Client: The target is an LPS-assembly lipoprotein from Phyllobacteriaceae: MTGSVNDNIRSKLASISINQPGDRVTQEVRNNLIFLFGGGAGEPTSPVYSLQLGISSRDLSLLLVQNATNDKSGQPTAGSMRMTGNYTLTRLSDGKVVGNGTRIVTADYDAPRQRYAVLRAQRDANIRAAREVAEAINLSIAQDLSKL

The starting antibody Fv, numbered sequentially along each chain, is: VH: DVQLQESGPSLVKPSQTLSLTCSVTGDSDRSGYYSWIRKFPGNRLEYMGYVNSTGFTSYNPSLKSRISITRDTSKNQYYLDLNSVTTEDTATYYCANTVLGYWGQGTLVTVSA VL: DIVLTQSPATLSVTPGNSVSLSCRASQSISIYFHWYQQKSHESPRLLIKFGSYSSSGIPSRFSGSGSGTDFTLSINSVETEDFGMYFCQQSYNNPYTFGGGTKLEIK

The two are predicted to dock like this:
Amino acid sequence: MTGSVNDNIRSKLASISINQPGDRVTQEVRNNLIFLFGGGAGEPTSPVYSLQLGISSRDLSLLLVQNATNDKSGQPTAGSMRMTGNYTLTRLSDGKVVGNGTRIVTADYDAPRQRYAVLRAQRDANIRAAREVAEAINLSIAQDLSKL
Amino acid sequence: DVQLQESGPSLVKPSQTLSLTCSVTGDSDRSGYYSWIRKFPGNRLEYMGYVNSTGFTSYNPSLKSRISITRDTSKNQYYLDLNSVTTEDTATYYCANTVLGYWGQGTLVTVSA
Amino acid sequence: DIVLTQSPATLSVTPGNSVSLSCRASQSISIYFHWYQQKSHESPRLLIKFGSYSSSGIPSRFSGSGSGTDFTLSINSVETEDFGMYFCQQSYNNPYTFGGGTKLEIK
Repeated sequence: MTGSVNDNIRSKLASISINQPGDRVTQEVRNNLIFLFGGGAGEPTSPVYSLQLGISSRDLSLLLVQNATNDKSGQPTAGSMRMTGNYTLTRLSDGKVVGNGTRIVTADYDAPRQRYAVLRAQRDANIRAAREVAEAINLSIAQDLSKL
Repeated sequence: DVQLQESGPSLVKPSQTLSLTCSVTGDSDRSGYYSWIRKFPGNRLEYMGYVNSTGFTSYNPSLKSRISITRDTSKNQYYLDLNSVTTEDTATYYCANTVLGYWGQGTLVTVSA
Repeated sequence: DIVLTQSPATLSVTPGNSVSLSCRASQSISIYFHWYQQKSHESPRLLIKFGSYSSSGIPSRFSGSGSGTDFTLSINSVETEDFGMYFCQQSYNNPYTFGGGTKLEIK
């Protein structure tokens, strides 16, 4: 029933504003972080911190071997989507960088023989990777804020 | 205090690459972003892009096919390369740091045949 | 691209009087809004960041207000060194953009 360090960190997380990204992958990470920071309360009305994201995604598949059940039978094609999340957390009042870092996650996918299905699998992997990188960034920011 | 200074050629011919250097002193934590901004004749400012402390870059989409921003952390220098310039790239070029709080003095680059 | 429209284009003022400069964004940009001053032959100087936070070393006669789409820079008791160009800038969405400027000149 008493206040705690966790309540203080939650209050600080809820005071983080994130600017609008220009691409879909970054938007997905942003949406996950807004939920993690505010717990469904949405974006802050009086932010204390600003977060700037730099998200990139790369398919690490060296060679995709299409799964062929007939003439080119082989193992199902698999791929890995690597997502790198950069963040910079700035205090609005003085412009000081209070935390920054890079987090890297990988999401695996099955690459079926149909090209459209491969594109959907890659997109689904990006969505899973975005959730994971958002969770990793949230933990890193909680650590950064705890040092204040 | 952080100090920034641009250097490079003042005259570049069309179709060549414009290359500028931003030299930084006094930024001991190097945790912020370094940006390139240019001012055209007629007082129009254009944000070109940035590089952050981990090497991540973000570019103005209108320049994305032609621009490269890089860094050398050992020299505390930041570089702008703009390929395939035309006379429309004539401007004063600035580098700036973190929320654009520290600006270099600017360098005028003229693109002329 | 987010367009920032500054008004007026030119503002004439007698030193000692107070003025307000306006900047309107074409869409909400939350608090990702900044004011710069640029005097002749000088680099831009950050005055106000994130709508209302004064930059280090900026005289208290400069203040910023607004959020969302409408932003104001107020200068109480204009001094002779305040004449020059004023630009607004958004850092909400790439590309970051600047306003066209307001020239503050002696009346």

Consultant: Every structure and binding effect here is computed rather than measured.

Client: What does HC S31R do?

Consultant: It is predicted to be advantageous. In CDR-H1, serine only rests against target V97. Arginine keeps that contact, hydrogen-bonds to the V97 backbone and reaches target N100, probably helped by its length. HC S53 also gains a hydrogen bond to N100, while LC K49 loses one to the backbone of target D94. This mutant becomes the parent sequence.

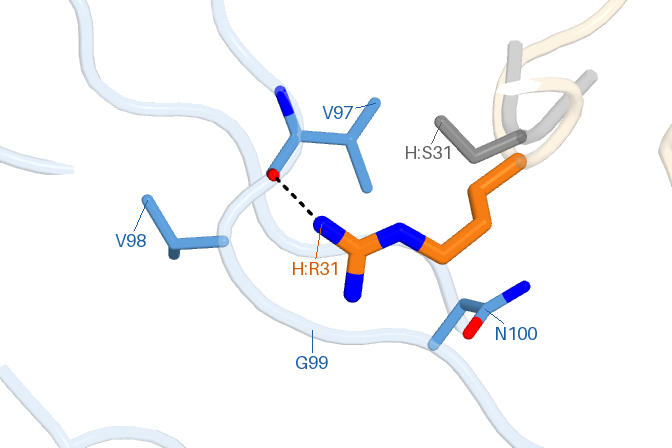
HC S31R beside target V97, V98, G99 and N100, with the old side chain gray, the new one orange and target residues blue. The close-ups each come from a single predicted structure, whose polar contacts are dashed; the text counts only contacts that most of the models share.

Client: How about LC I31F?

Consultant: That swap is predicted to be strongly deleterious. The CDR-L1 isoleucine sits against target P47 and L92. Phenylalanine touches both and adds target S17, but neighboring LC Y32 loses its hydrogen bond to target S50. The larger ring may disturb that tyrosine. Isoleucine stays.

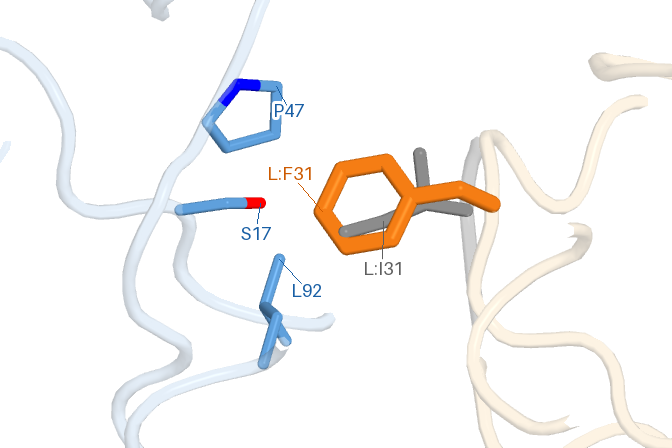
LC I31F with target S17, P47 and L92.

Client: And LC I31L?

Consultant: Leucine is predicted to be very damaging too. It keeps target P47 but loses L92. Elsewhere, HC Y50 loses its hydrogen bond to target Q52, and LC K49 trades packing on target D94 for a bond to its backbone. Since leucine and isoleucine are the same size, shape seems to matter here. The parent sequence is unchanged.

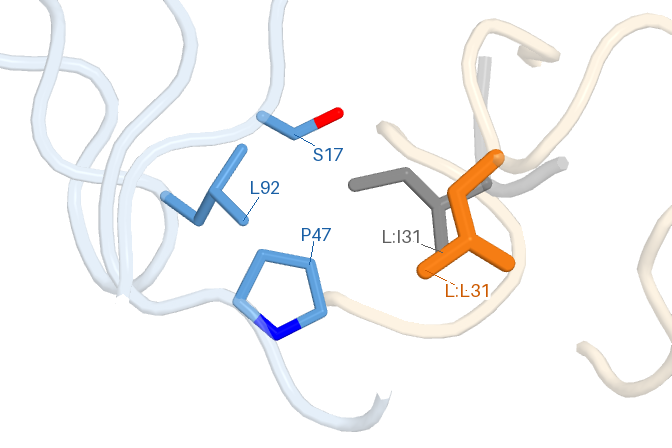
LC I31L with target S17, P47 and L92.

Client: What happens with HC G32D+LC S30R?

Consultant: The pair is predicted to be beneficial. LC S30, in CDR-L1, has no stable contact, whereas arginine lies against target E43 and forms a salt bridge with it. HC position 32, in CDR-H1, only grazes target V97 as either glycine or aspartate. HC Y33 also gains a hydrogen bond to target Q52. The charge pairing is a plausible explanation, but the swaps come together, so neither can take the credit. Both enter the parent sequence.

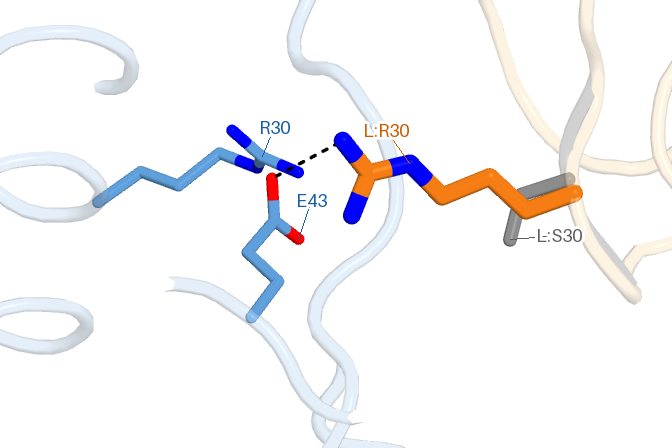
LC S30R with target R30 and E43.

Client: What does LC I31F do in this background?

Consultant: It is predicted to be damaging, though less severely than before. Phenylalanine again adds target S17 to the P47 and L92 contacts, and LC R30 gains a hydrogen bond to S17. Those gains don't explain the result, but they show that more contacts need not mean a better fit. Isoleucine is retained.

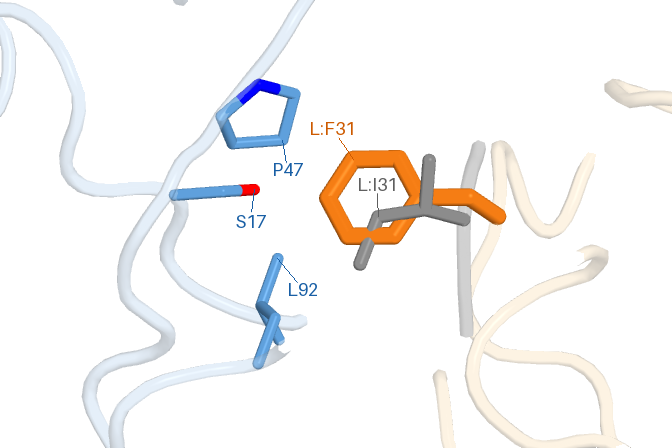
LC I31F with target S17, P47 and L92.

Client: What about LC Y92F+Y96L?

Consultant: This mutant is predicted to be highly deleterious. In the parent's CDR-L3, Y92 lies against target N19 and Q20 and hydrogen-bonds to Q20, including backbone to backbone. LC Y96 hydrogen-bonds to target N19 and Q52. The mutant cannot be placed reliably on the target, so its contacts are unknown. Removing both hydroxyls may be costly, but the two swaps can't be judged separately. Neither is kept.

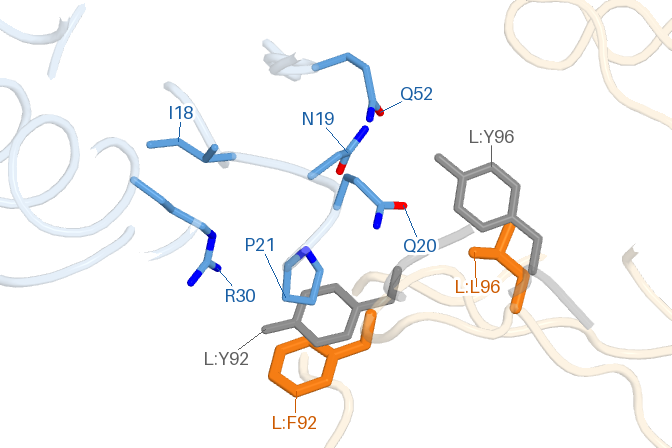
LC Y92F+Y96L with target I18, N19, Q20, P21, R30 and Q52.

Client: And LC Y32S?

Consultant: Serine there is predicted to be severely damaging. This CDR-L1 tyrosine hydrogen-bonds to the backbone of target S17, I18 and N19 and to the side chains of target S17 and S50, and it packs against all four. The mutant's placement is too uncertain to describe. Serine has a hydroxyl, but presumably lacks the reach and surface to do the same job. Tyrosine stays.

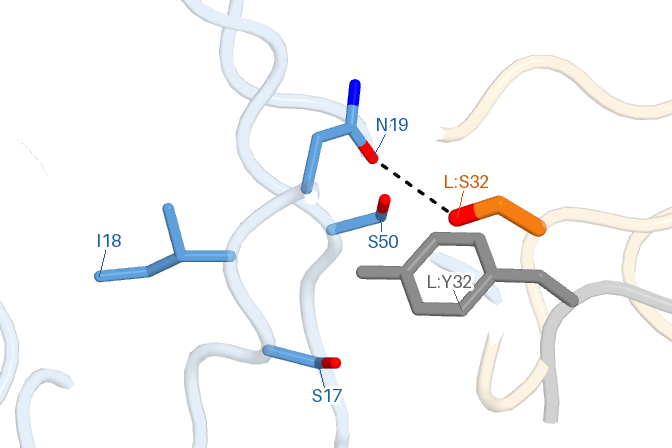
LC Y32S with target S17, I18, N19 and S50.

Client: How does HC D32T fare?

Consultant: It is predicted to be neutral. Threonine, like aspartate, hardly brushes target V97, which suggests that the negative charge contributes little here. The parent sequence keeps aspartate.

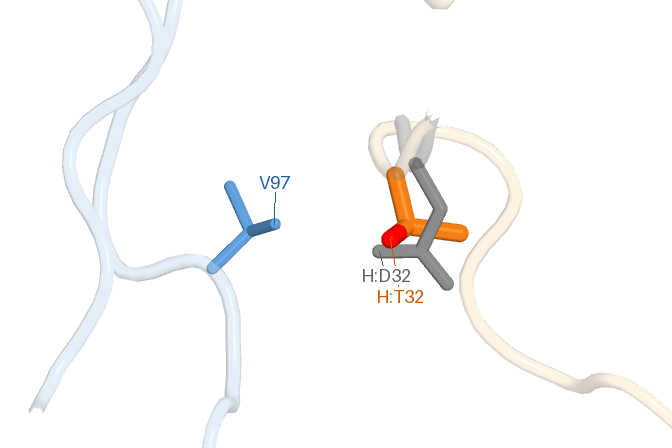
HC D32T with target V97.

Client: What comes of LC K49Y?

Consultant: This framework swap is predicted to be deleterious. Lysine rests against the acidic target D94. Tyrosine instead packs on target G95 and hydrogen-bonds to the backbone of L92 and G95. HC T54 gains a bond to target T102 and HC F56 touches target I55, but HC Y33 and Y50 both lose their hold on target Q52. The ring may shift the antibody at that site's expense. Lysine remains.

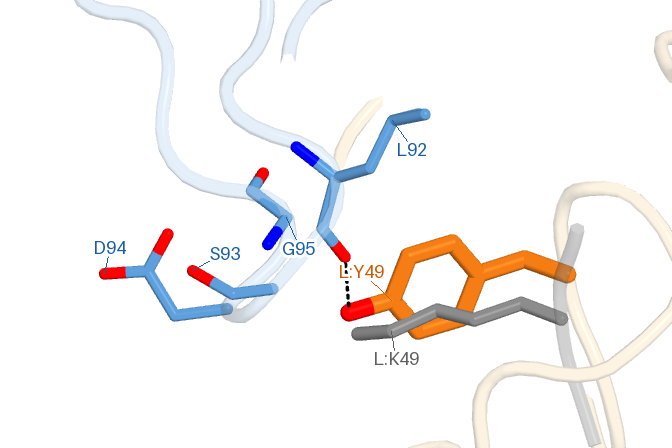
LC K49Y with target L92, S93, D94 and G95.

Client: And HC S53M?

Consultant: A strongly damaging effect is predicted. The CDR-H2 serine hydrogen-bonds to target N100, while methionine finds no lasting contact. HC R31 also stops packing on N100, and HC Y33 loses its bond to target Q52. A long, nonpolar side chain seems a poor partner for that asparagine, and the swap is dropped.

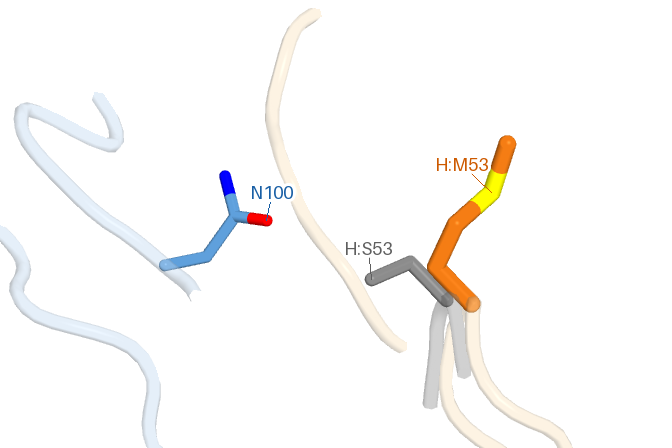
HC S53M with target N100.

Client: What about HC N52M?

Consultant: This one is predicted to be advantageous. In CDR-H2, asparagine hydrogen-bonds to target N86. Methionine gives up that bond and lies across target Q52, N86 and Y87, while HC F56 adds contact with target I55. Broader packing over these strands apparently outweighs one hydrogen bond. This mutant is the new parent sequence.

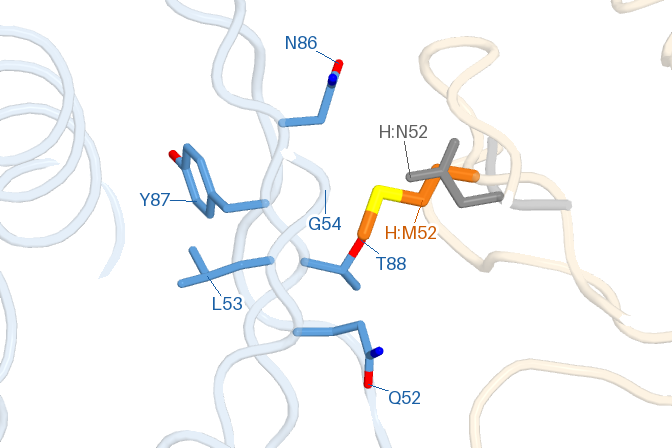
HC N52M with target Q52, L53, G54, N86, Y87 and T88.

Client: What does HC S53N do?

Consultant: It is predicted to be tolerated, with essentially no change. Asparagine hydrogen-bonds to target N100 just as serine does. Taken with methionine, that suggests the position suits a compact polar group. Serine stays.

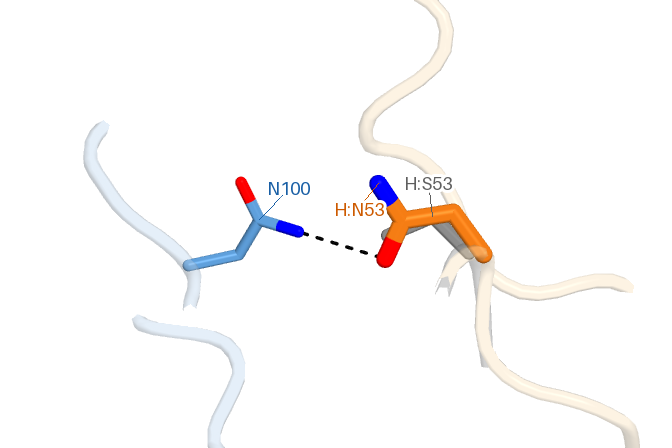
HC S53N with target N100.

Client: And LC R30H?

Consultant: Histidine is predicted to be neutral. By now the arginine packs and forms a salt bridge with target E43, and hydrogen-bonds to target S17 and the P44 backbone. It also sits near the target's own R30, a like charge. Histidine makes no steady contact. Relief of repulsion might offset the lost bonds, or those bonds may be worth little. Either way, the salt bridge looks dispensable, although the parent sequence keeps arginine.

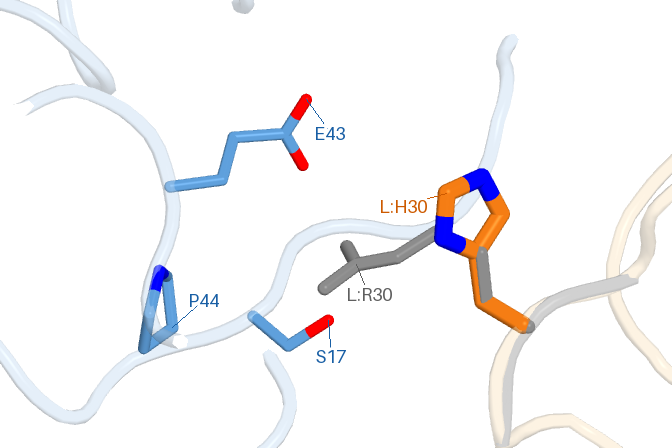
LC R30H with target S17, E43 and P44.

Client: How about LC Y92K?

Consultant: Lysine is predicted to be markedly deleterious. It still touches target Q20, but loses tyrosine's packing on target N19 and the backbone-to-backbone bond with Q20. LC Y32 also loses its bonds to the N19 backbone and target S50. LC R30 is no longer close to target R30, which evidently doesn't compensate. The flat ring probably steadies this part of the interface better than a flexible, charged chain. Tyrosine is kept.

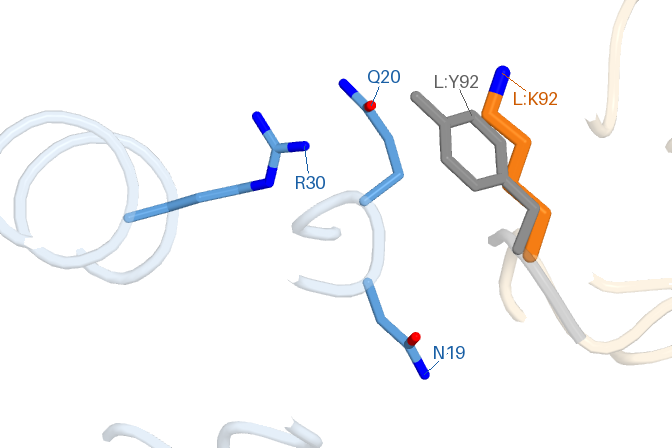
LC Y92K with target N19, Q20 and R30.

Client: Which design comes out best overall?

Consultant: The one carrying HC S31R+G32D+N52M and LC S30R. It is predicted to be far better than the start, with a confidently modelled interface. Its sequence is: VH: DVQLQESGPSLVKPSQTLSLTCSVTGDSDRRDYYSWIRKFPGNRLEYMGYVMSTGFTSYNPSLKSRISITRDTSKNQYYLDLNSVTTEDTATYYCANTVLGYWGQGTLVTVSA VL: DIVLTQSPATLSVTPGNSVSLSCRASQSIRIYFHWYQQKSHESPRLLIKFGSYSSSGIPSRFSGSGSGTDFTLSINSVETEDFGMYFCQQSYNNPYTFGGGTKLEIK

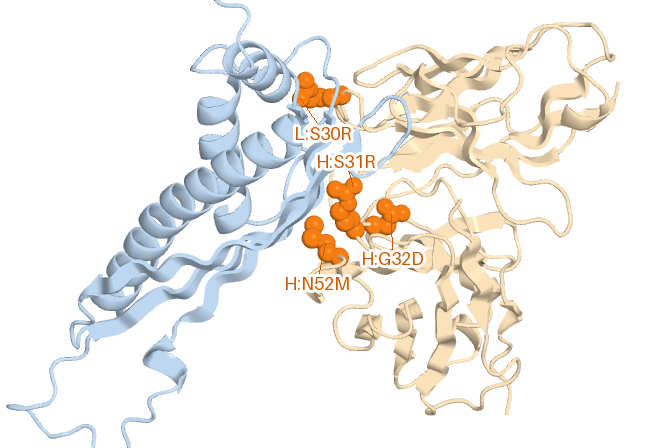
The whole final complex, with the target pale blue, the binder pale orange and side chains that differ from the start as orange spheres.

Client: So what does this target want from a binder?

Consultant: Along target S17 to Q20, the predictions favor LC tyrosines: Y32 for its many hydrogen bonds, Y92 for packing and a backbone bond, and perhaps Y96, which is never changed alone. They favor isoleucine at LC 31, against target P47 and L92, and lysine at LC 49, beside target D94.

On HC, they favor a long hydrogen-bond donor at 31 to reach target V97 and N100, methionine at 52 to cover target Q52, N86 and Y87, and a small polar residue at 53 for N100. HC Y33 and Y50 bond to target Q52, and several poorer mutants lose one or both of those bonds. HC 32 and LC 30 appear more permissive.

The predictions argue against shrinking LC Y32, putting lysine at LC 92, using leucine or phenylalanine at LC 31, and placing tyrosine at LC 49 or methionine at HC 53.